A binder for this site on PilF, a Tfp pilus assembly protein from Povalibacter, has to cover a helical surface of leucines and aromatic rings while accommodating the histidines and charged side chains around it.

Target sequence: MLLLSALALLASCSSSPNRERVQLMQLARQADLNYQSGKFDVARQQYERLVAANPRFVPGHLRLGALAYRKGDVSSARERFEIATRLDPRNEQAKYNLAMLHLNEASRLLNDYAKLTAKATHRQDVLVLLSHLKEFGEK

Starting minibinder: MSDKERKEEEIKFLMERLDRLHKIMQLVMKVLEEVEEEMEEGEDEELEEVKEDLEKLFQAALEMYQMSFSKLIALLM

In silico complex, binder last:
């Protein structure tokens, strides 16, 4: 009884955590390759597995946010970038992605104001702002 | 590409981004002033919502500006 328990503890400590960590590292490398080669559905599934195994995996949340944004799923993209910022407040990419999302979302409300204002000069100034926001987002 | 050429291209990219963000912030301030002028002529709940969103837009642009400026300074040092 005691010898079997000791062997099980040693086997558990010596092999399973290291093997899983290596497998997750390999999965992350594969996901990055698929993302860079444009295989977005496969990459998304792989990043979903990575963040499920480690909910604190910031690069996974950033990639999932970017993939959601590419599909036009703004709410999912915001959620992912907010998670990334919360996990690592100093992550400049997470902060940049969230700020970029805010810039793009403002365009819809500014279009509403352009329709609301009765003053032609104010409408023109909004339209100029909207064109600069669009150009910035395309770069 | 050499390290010098890569660094020079990054500096150019950052300077262009700073210029675009500066223009966006100037335009936001102008539109915000115009919205505030319209609000003085009469209360409008929709205008208050637009003002609040413009303020958020300015802050996002300013944050991006500050991040880009910090990167540029680091490259020039």
């Amino acid at each position: 009884m005691l010898l079997l328990s000791a062997l099980a503890l040693l086997a558990s400590c010596s092999s399973s955590p290291n093997r899983e960590r290596v497998q997750l590292m390999q999965l992350a490398r594969q996901a990055d390759l698929n993302y860079q080669s444009g295989k977005f559905d496969v990459a998304r599934q792989q990043y979903e597995r990575l963040v499920a195994a480690n909910p604190r995996f910031v690069p996974g949340h950033l990639r999932l946010g970017a993939l959601a944004y590419r599909k036009g799923d703004v709410s999912s993209a915001r959620e992912r970038f907010e998670i990334a910022t919360r996990l690592d407040p100093r992550n400049e990419q997470a902060k940049y992605n969230l700020a970029m999302l805010h810039l793009n979302e403002a365009s819809r409300l500014l279009n509403d104001y352009a329709k609301l204002t009765a003053k032609a000069t104010h409408r023109q100034d909004v339209l100029v702002l909207l064109s600069h926001l669009k150009e910035f987002g395309e770069k | 590409m050499s390290d010098k050429e890569r660094k020079e291209e990054e500096i150019k990219f950052l300077m262009e981004r700073l210029d675009r963000l500066h223009k966006i912030m100037q335009l936001v301030m102008k539109v915000l002033e115009e919205v505030e002028e319209e609000m003085e002529e009469g209360e409008d709940e929709e205008l208050e919502e637009v003002k609040e969103d413009l303020e958020k837009l300015f802050q996002a642009a300013l944050e991006m500006y500050q991040m880009s400026f910090s990167k540029l300074i680091a490259l020039l040092m």

All structures and binding outcomes described here were computed, and none was measured.

The binder lay against the target with two helices. At each step, a script mutated the running best, initially the starting design, and the variant was ranked against it. Residue numbers up to 77 refer here to the binder, and higher numbers to the target.

## Step 1: Arg20Thr

Arg20, in the binder's first helix, rested against target Phe136 and the like-charged Lys139. With threonine there, the rank was unchanged. Thr20 kept only the Phe136 contact, so any relief from repulsion may have been offset by lost packing.

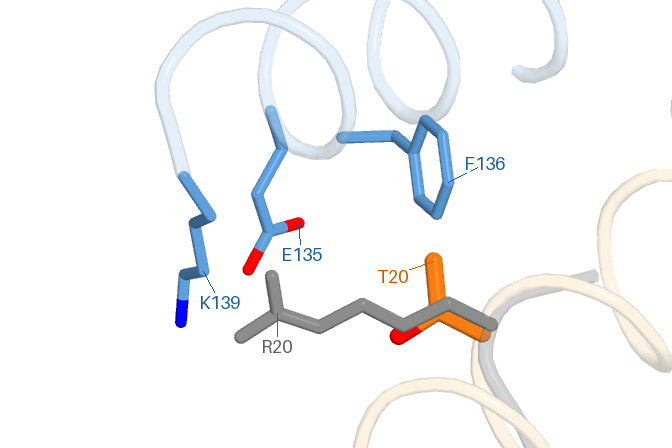
Arg20Thr, with the old side chain in gray, the new one in orange, and target Glu135, Phe136 and Lys139 in blue. Here and below, any dashes link polar atoms that lie close in one sampled model; the discussion ignores those that don't recur across predictions.

## Step 2: Glu37Lys/Ala61Asp/Glu63Asp/Met64Leu

Met64, in the second helix, sat among target Tyr96, Ala99, Met100, Leu103 and Phe136. Glu37 grazed Lys119 and His122, Ala61 grazed Leu103, and Glu63 had no lasting partner. The variant ranked about level. Leu64 kept all of methionine's partners except Phe136, and the other mutations were peripheral, which may explain the tolerance.

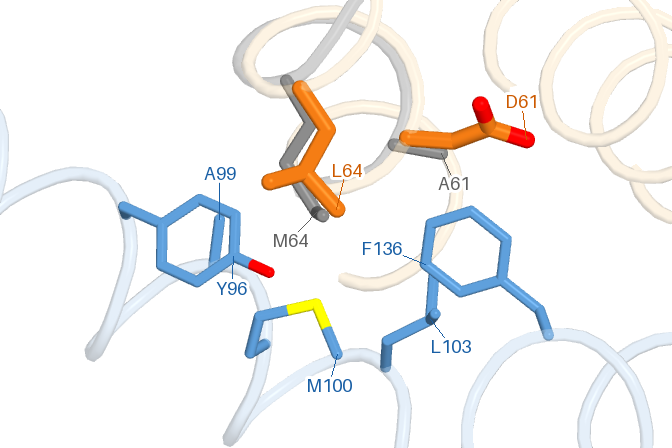
Met64Leu and Ala61Asp beside target Tyr96, Met100, Leu103 and Phe136.

## Step 3: Ile24Val/Val28Leu/Lys30Gln/Glu41Lys

Ile24 touched target His132, Leu133 and Phe136, and Val28 touched Leu129. Lys30 and Glu41 formed salt bridges with Asp125 and Lys119, respectively. This combination ranked lower. Val24 reached only Leu133, both bridges disappeared, and Glu38 lost its hold on Tyr113, although Gln30 hydrogen-bonded to Asp125. Reduced packing and lost charge pairing could both have contributed.

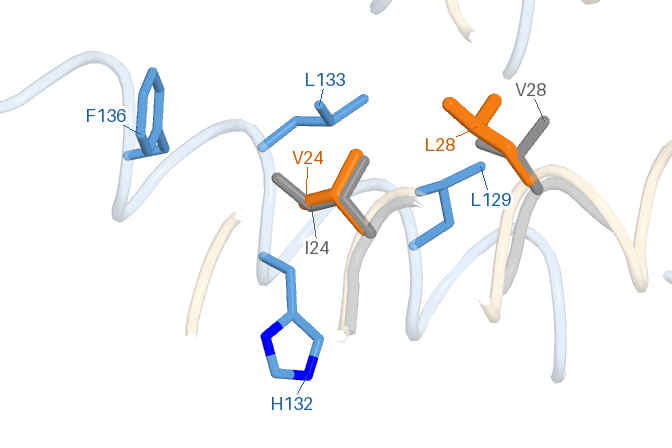
Ile24Val and Val28Leu facing target Leu129, His132, Leu133 and Phe136.

## Step 4: Ala61Gln

Ala61 made only glancing contact with target Leu103. Glutamine left the rank about where it was. It merely brushed Leu103 and Phe136, while changes elsewhere may have cancelled out: Lys71 gained a salt bridge to Glu92, but Arg17 and Met64 lost some packing.

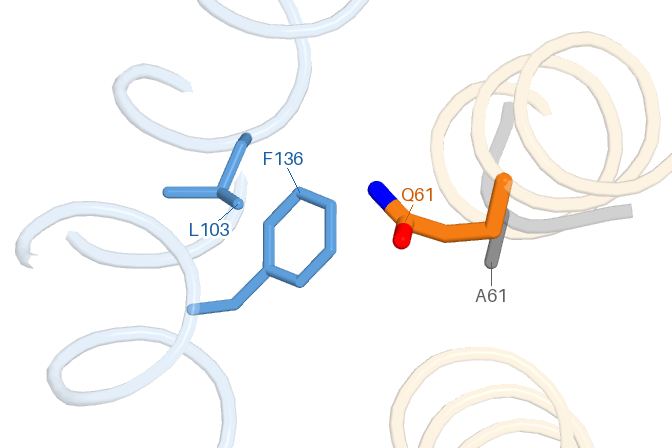
Ala61Gln near target Leu103 and Phe136.

## Step 5: Ile24Leu/Lys30Arg/Glu34Gln/Glu37Pro

Ile24 lay against target His132, Leu133 and Phe136, Lys30 paired with Asp125, Glu34 touched His122 and Asp125, and Glu37 skimmed Lys119 and His122. The design ranked far lower and could not be placed reliably on the target. Proline, which breaks helical hydrogen bonding, is a plausible cause, though it was not tested alone.

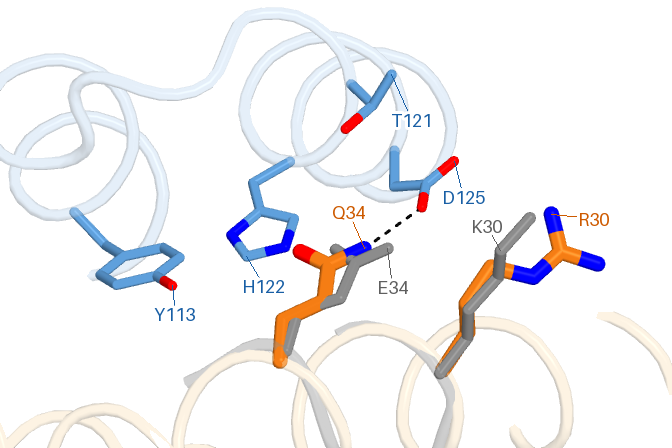
Glu34Gln and Lys30Arg near target His122 and Asp125.

## Step 6: Glu34Asn/Val35Tyr/Glu38Asp

Glu34 sat by target His122 and the like-charged Asp125, Val35 touched Tyr113, and Glu38 hydrogen-bonded to Tyr113, Thr117 and His122. The rank held steady. Asp38 preserved those bonds and Asn34 gained one to Asp125, perhaps balancing the loss of the Lys30 salt bridge and Tyr35's scant contact with Tyr113.

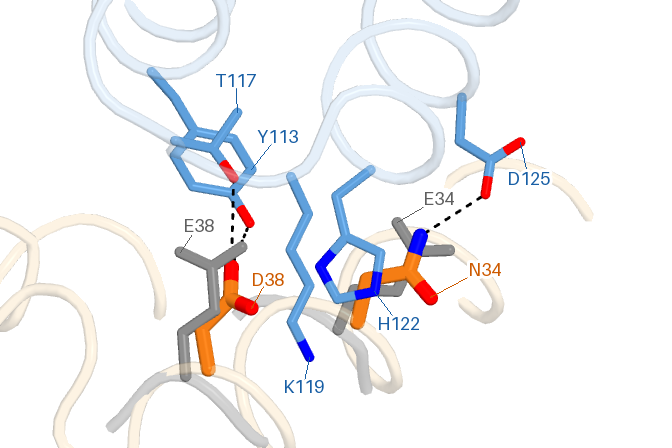
Glu38Asp and Glu34Asn with target Tyr113, Thr117, His122 and Asp125.

## Step 7: Val31Asp/Glu37Arg/Glu63Phe

Val31 nestled against target Asp125 and Val126, whereas Glu37 hardly reached the target and Glu63 had no regular partner. The result ranked far lower, with no dependable binding arrangement. Asp31 would put a negative charge in a partly nonpolar spot beside Asp125, a likely penalty that cannot be separated from the other mutations.

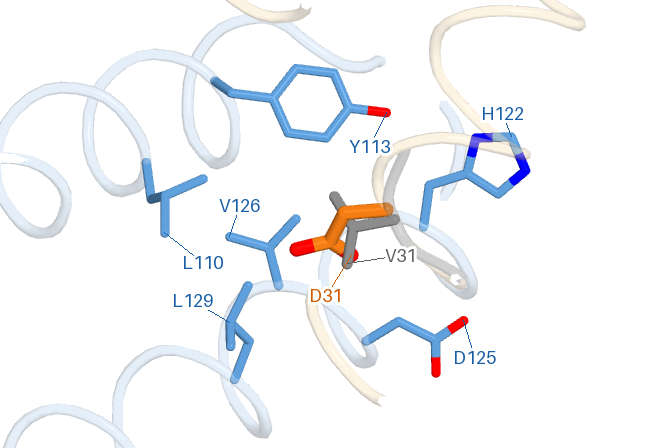
Val31Asp, superimposed on the earlier design's pose, near target Asp125, Val126 and Leu129.

## Step 8: Met67Gln

Met67 leaned on target Lys95 and Tyr96. The mutation made no appreciable difference to the rank. Gln67 retained Tyr96, and Glu63 formed a salt bridge with Lys95, possibly compensating for the lost methionine contact.

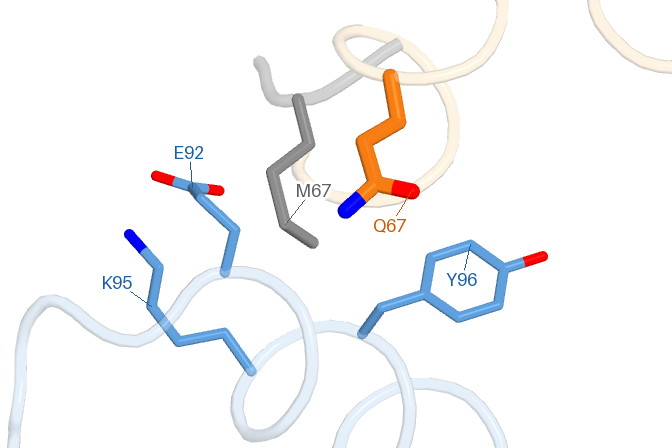
Met67Gln beside target Glu92, Lys95 and Tyr96.

## Step 9: Val31Phe/Leu47Lys/Leu54Lys/Leu57Met

Val31 contacted target Asp125 and Val126. Along the second helix, Leu47 met Tyr113, Leu54 met Leu110, and Leu57 met Leu103, Ala106 and Leu133. The variant ranked far lower, and its position on the target was uncertain. Burying lysines in this hydrophobic strip was probably costly, although neither was tried separately.

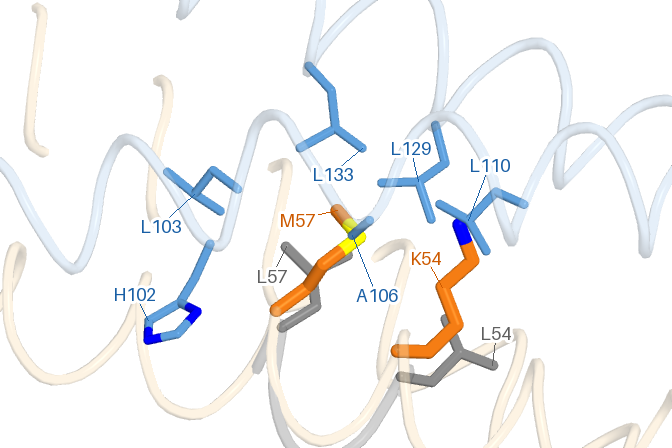
Leu57Met and Leu54Lys, overlaid on the earlier design's pose, with target Leu103, Ala106, Leu110 and Leu133.

## Step 10: Lys23Thr

Lys23 lay alongside target His132. Threonine ranked on a par with it and kept the same contact, suggesting that this position needed neither a long side chain nor a positive charge.

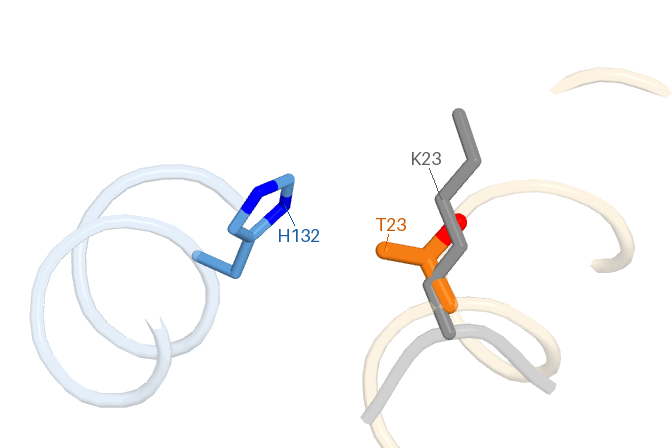
Lys23Thr next to target His132.

## Step 11: Val31Phe

Val31, the neighbor of target Asp125 and Val126, was now mutated alone. The rank was essentially unchanged. Phe31 kept both partners and added His122, while Lys30 lost its salt bridge. The site evidently had room for a ring, so this mutation by itself did not explain step 9.

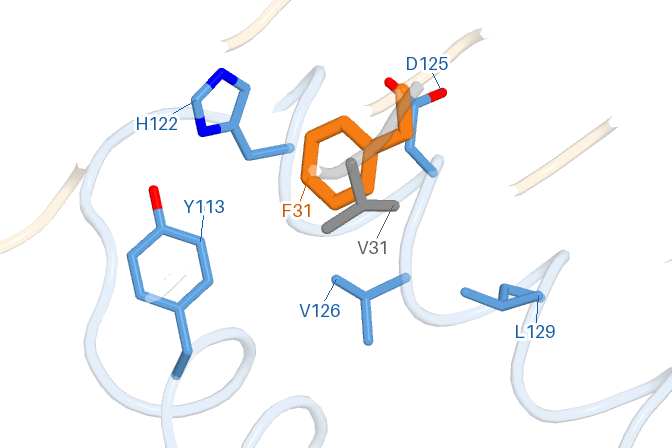
Val31Phe among target His122, Asp125 and Val126.

## Step 12: Arg17His/Leu21Tyr/Glu34Ala/Lys71Ser

Arg17 hydrogen-bonded to target Tyr96 and, like Leu21, touched Phe136. Glu34 met His122 and Asp125, and Lys71 brushed Glu92. Together the mutations ranked far lower. His17 and Ser71 held no persistent contacts, Ala34 kept only His122, and Tyr21 stayed on Phe136. Nearby, Ile24 lost His132, hinting that the bulkier tyrosine disturbed packing, but no single cause was isolated.

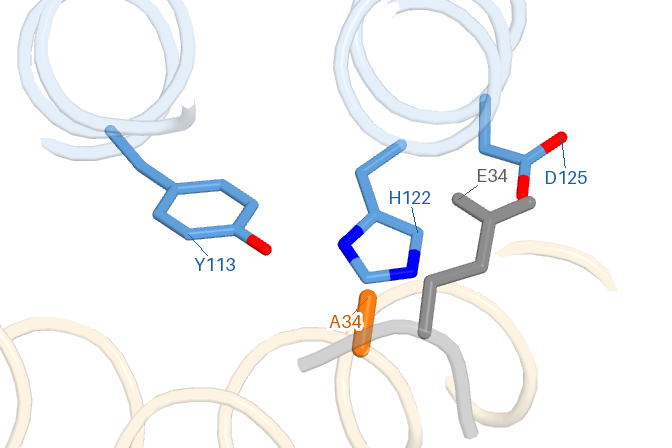
Glu34Ala near target Tyr113, His122 and Asp125.

## Step 13: Glu41Asp

Glu41 formed a salt bridge with target Lys119. The shorter acid ranked about the same. Asp41 lost the bridge while Glu46 picked up Leu116, so this charge pair appeared dispensable.

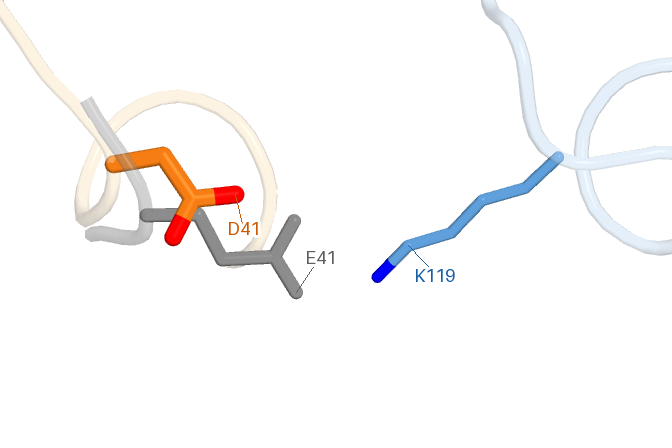
Glu41Asp with target Lys119.

## Step 14: Arg17Ser/Glu38Asp/Ala60Gly

Arg17 engaged target Tyr96 and Phe136, Glu38 bonded to Tyr113, Thr117 and His122, and Ala60 touched Ala99. No clear change in rank followed. Ser17 and Gly60 made only faint contacts, whereas Asp38 kept the hydrogen bonds and added a salt bridge to Lys119. Losing Arg17 was therefore unlikely to be the whole explanation for step 12.

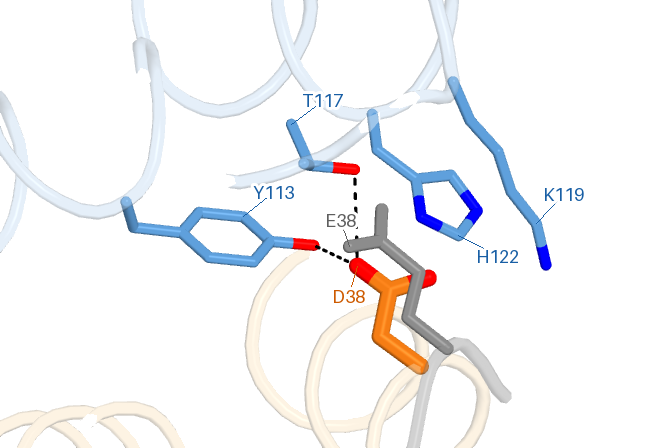
Glu38Asp among target Tyr113, Thr117, Lys119 and His122.

## Step 15: Ala60Tyr

Ala60 sat against target Ala99. The tyrosine variant ranked level with the running best, still the starting design. Tyr60 kept Ala99 and added packing and a hydrogen bond with His102; the contacts do not explain why this brought no gain.

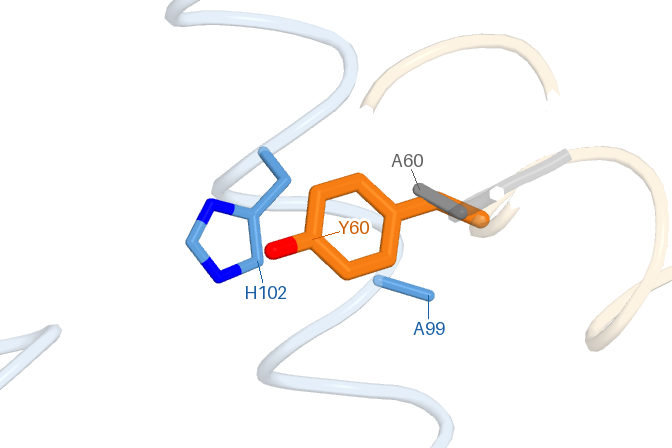
Ala60Tyr beside target Ala99 and His102.

## Step 16: Phe13Trp/Lys56Arg/Met64Leu

Phe13 and Lys56 had no stable partners, while Met64 was surrounded by target Tyr96, Ala99, Met100, Leu103 and Phe136. This design ranked higher and became the running best, carrying all three mutations forward. Leu64 kept methionine's partners, Arg56 grazed His102, and Trp13 stayed off the interface. These contacts offer no clear reason for the gain, and Met64Leu had also appeared in the neutral step 2.

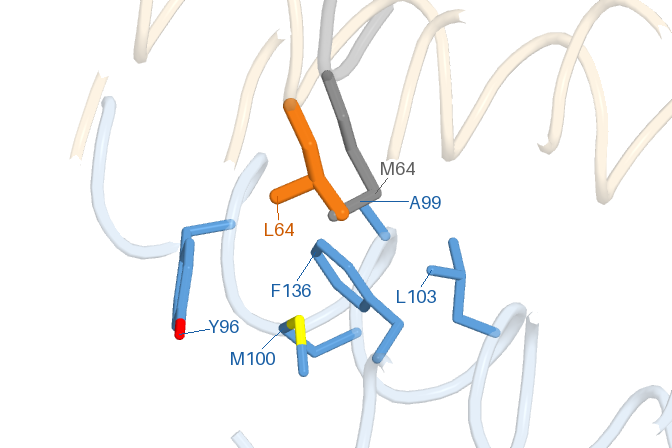
Met64Leu among target Tyr96, Ala99, Met100, Leu103 and Phe136.

## Step 17: Met67Gln

In the new running best, Met67 touched target Glu92 and Tyr96. Glutamine ranked higher and was kept. It stayed against Tyr96 and hydrogen-bonded to both the side chain and the backbone of Glu92. Those bonds were absent in step 8, which suggests that the benefit depended on the surrounding design positioning the amide.

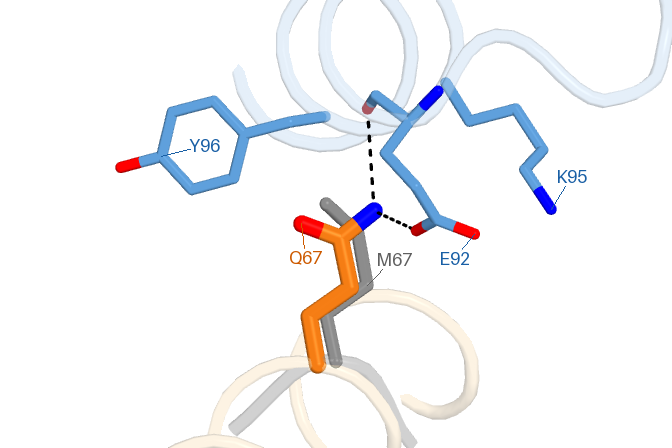
Met67Gln with target Glu92, Lys95 and Tyr96.

## Step 18: Arg20Thr/Glu38Asp/Ala60Gly/Ser68Tyr

Arg20 touched target Phe136 and Lys139, Glu38 bonded to Tyr113, Thr117 and His122, Ala60 met Ala99, and Ser68 had no consistent partner. The set ranked higher and was carried forward. Tyr68 lay against Tyr96 and Phe136 and hydrogen-bonded to Tyr96. Asp38 kept its bonds and paired with Lys119, Thr20 touched His132 and Phe136, and Gly60 made little contact. Tyr68 may have helped by joining the aromatic patch, since the other mutations had appeared in neutral steps, but it was never isolated.

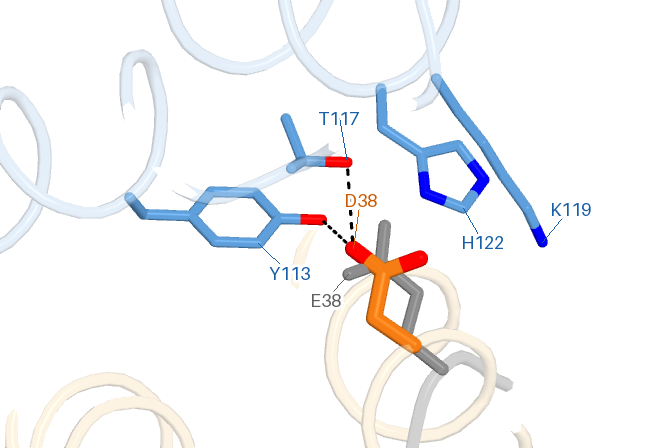
Glu38Asp beside target Tyr113, Thr117, Lys119 and His122.

## What this target wants

The best design overall came from step 18 and ranked far higher than the start. It carried Phe13Trp/Arg20Thr/Glu38Asp/Lys56Arg/Ala60Gly/Met64Leu/Met67Gln/Ser68Tyr.

Final sequence: MSDKERKEEEIKWLMERLDTLHKIMQLVMKVLEEVEEDMEEGEDEELEEVKEDLERLFQGALELYQQYFSKLIALLM

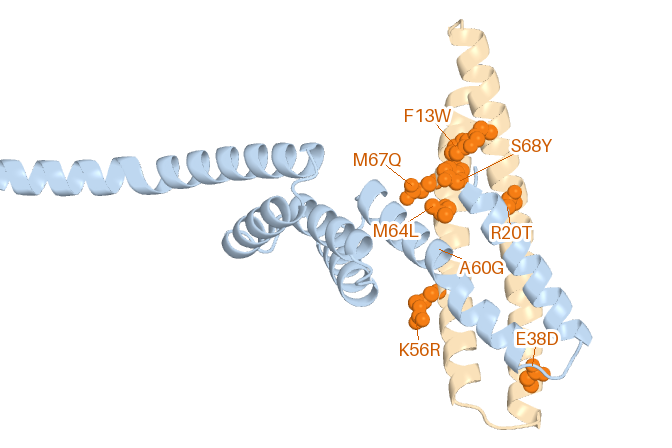
The final complex, with the target in pale blue, the binder in pale orange and the side chains that differ from the start as orange spheres.

The predictions favor a hydrophobic face spanning both binder helices. Ile24, Leu27, Val28 and Val31 covered the target from Val126 to Leu133, while Leu47, Val50, Leu54 and Leu57 followed it from Tyr113 to Leu103. Position 31 also accepted phenylalanine.

Around target Tyr96 and Phe136, the favored combination was a nonpolar side chain at 64, a glutamine at 67 able to reach Glu92, and a tyrosine at 68. At the other end, either acid at 38 supplied hydrogen bonds to Tyr113, Thr117 and His122. Positions 20, 23, 41, 60 and 61 tolerated substitution.

The predictions argue against charges at 31, 47 or 54, proline within the first helix, trimming Ile24 while removing salt bridges, and changing 17, 21, 34 and 71 together as in step 12. Each of these cautions rests on mutations made in combination.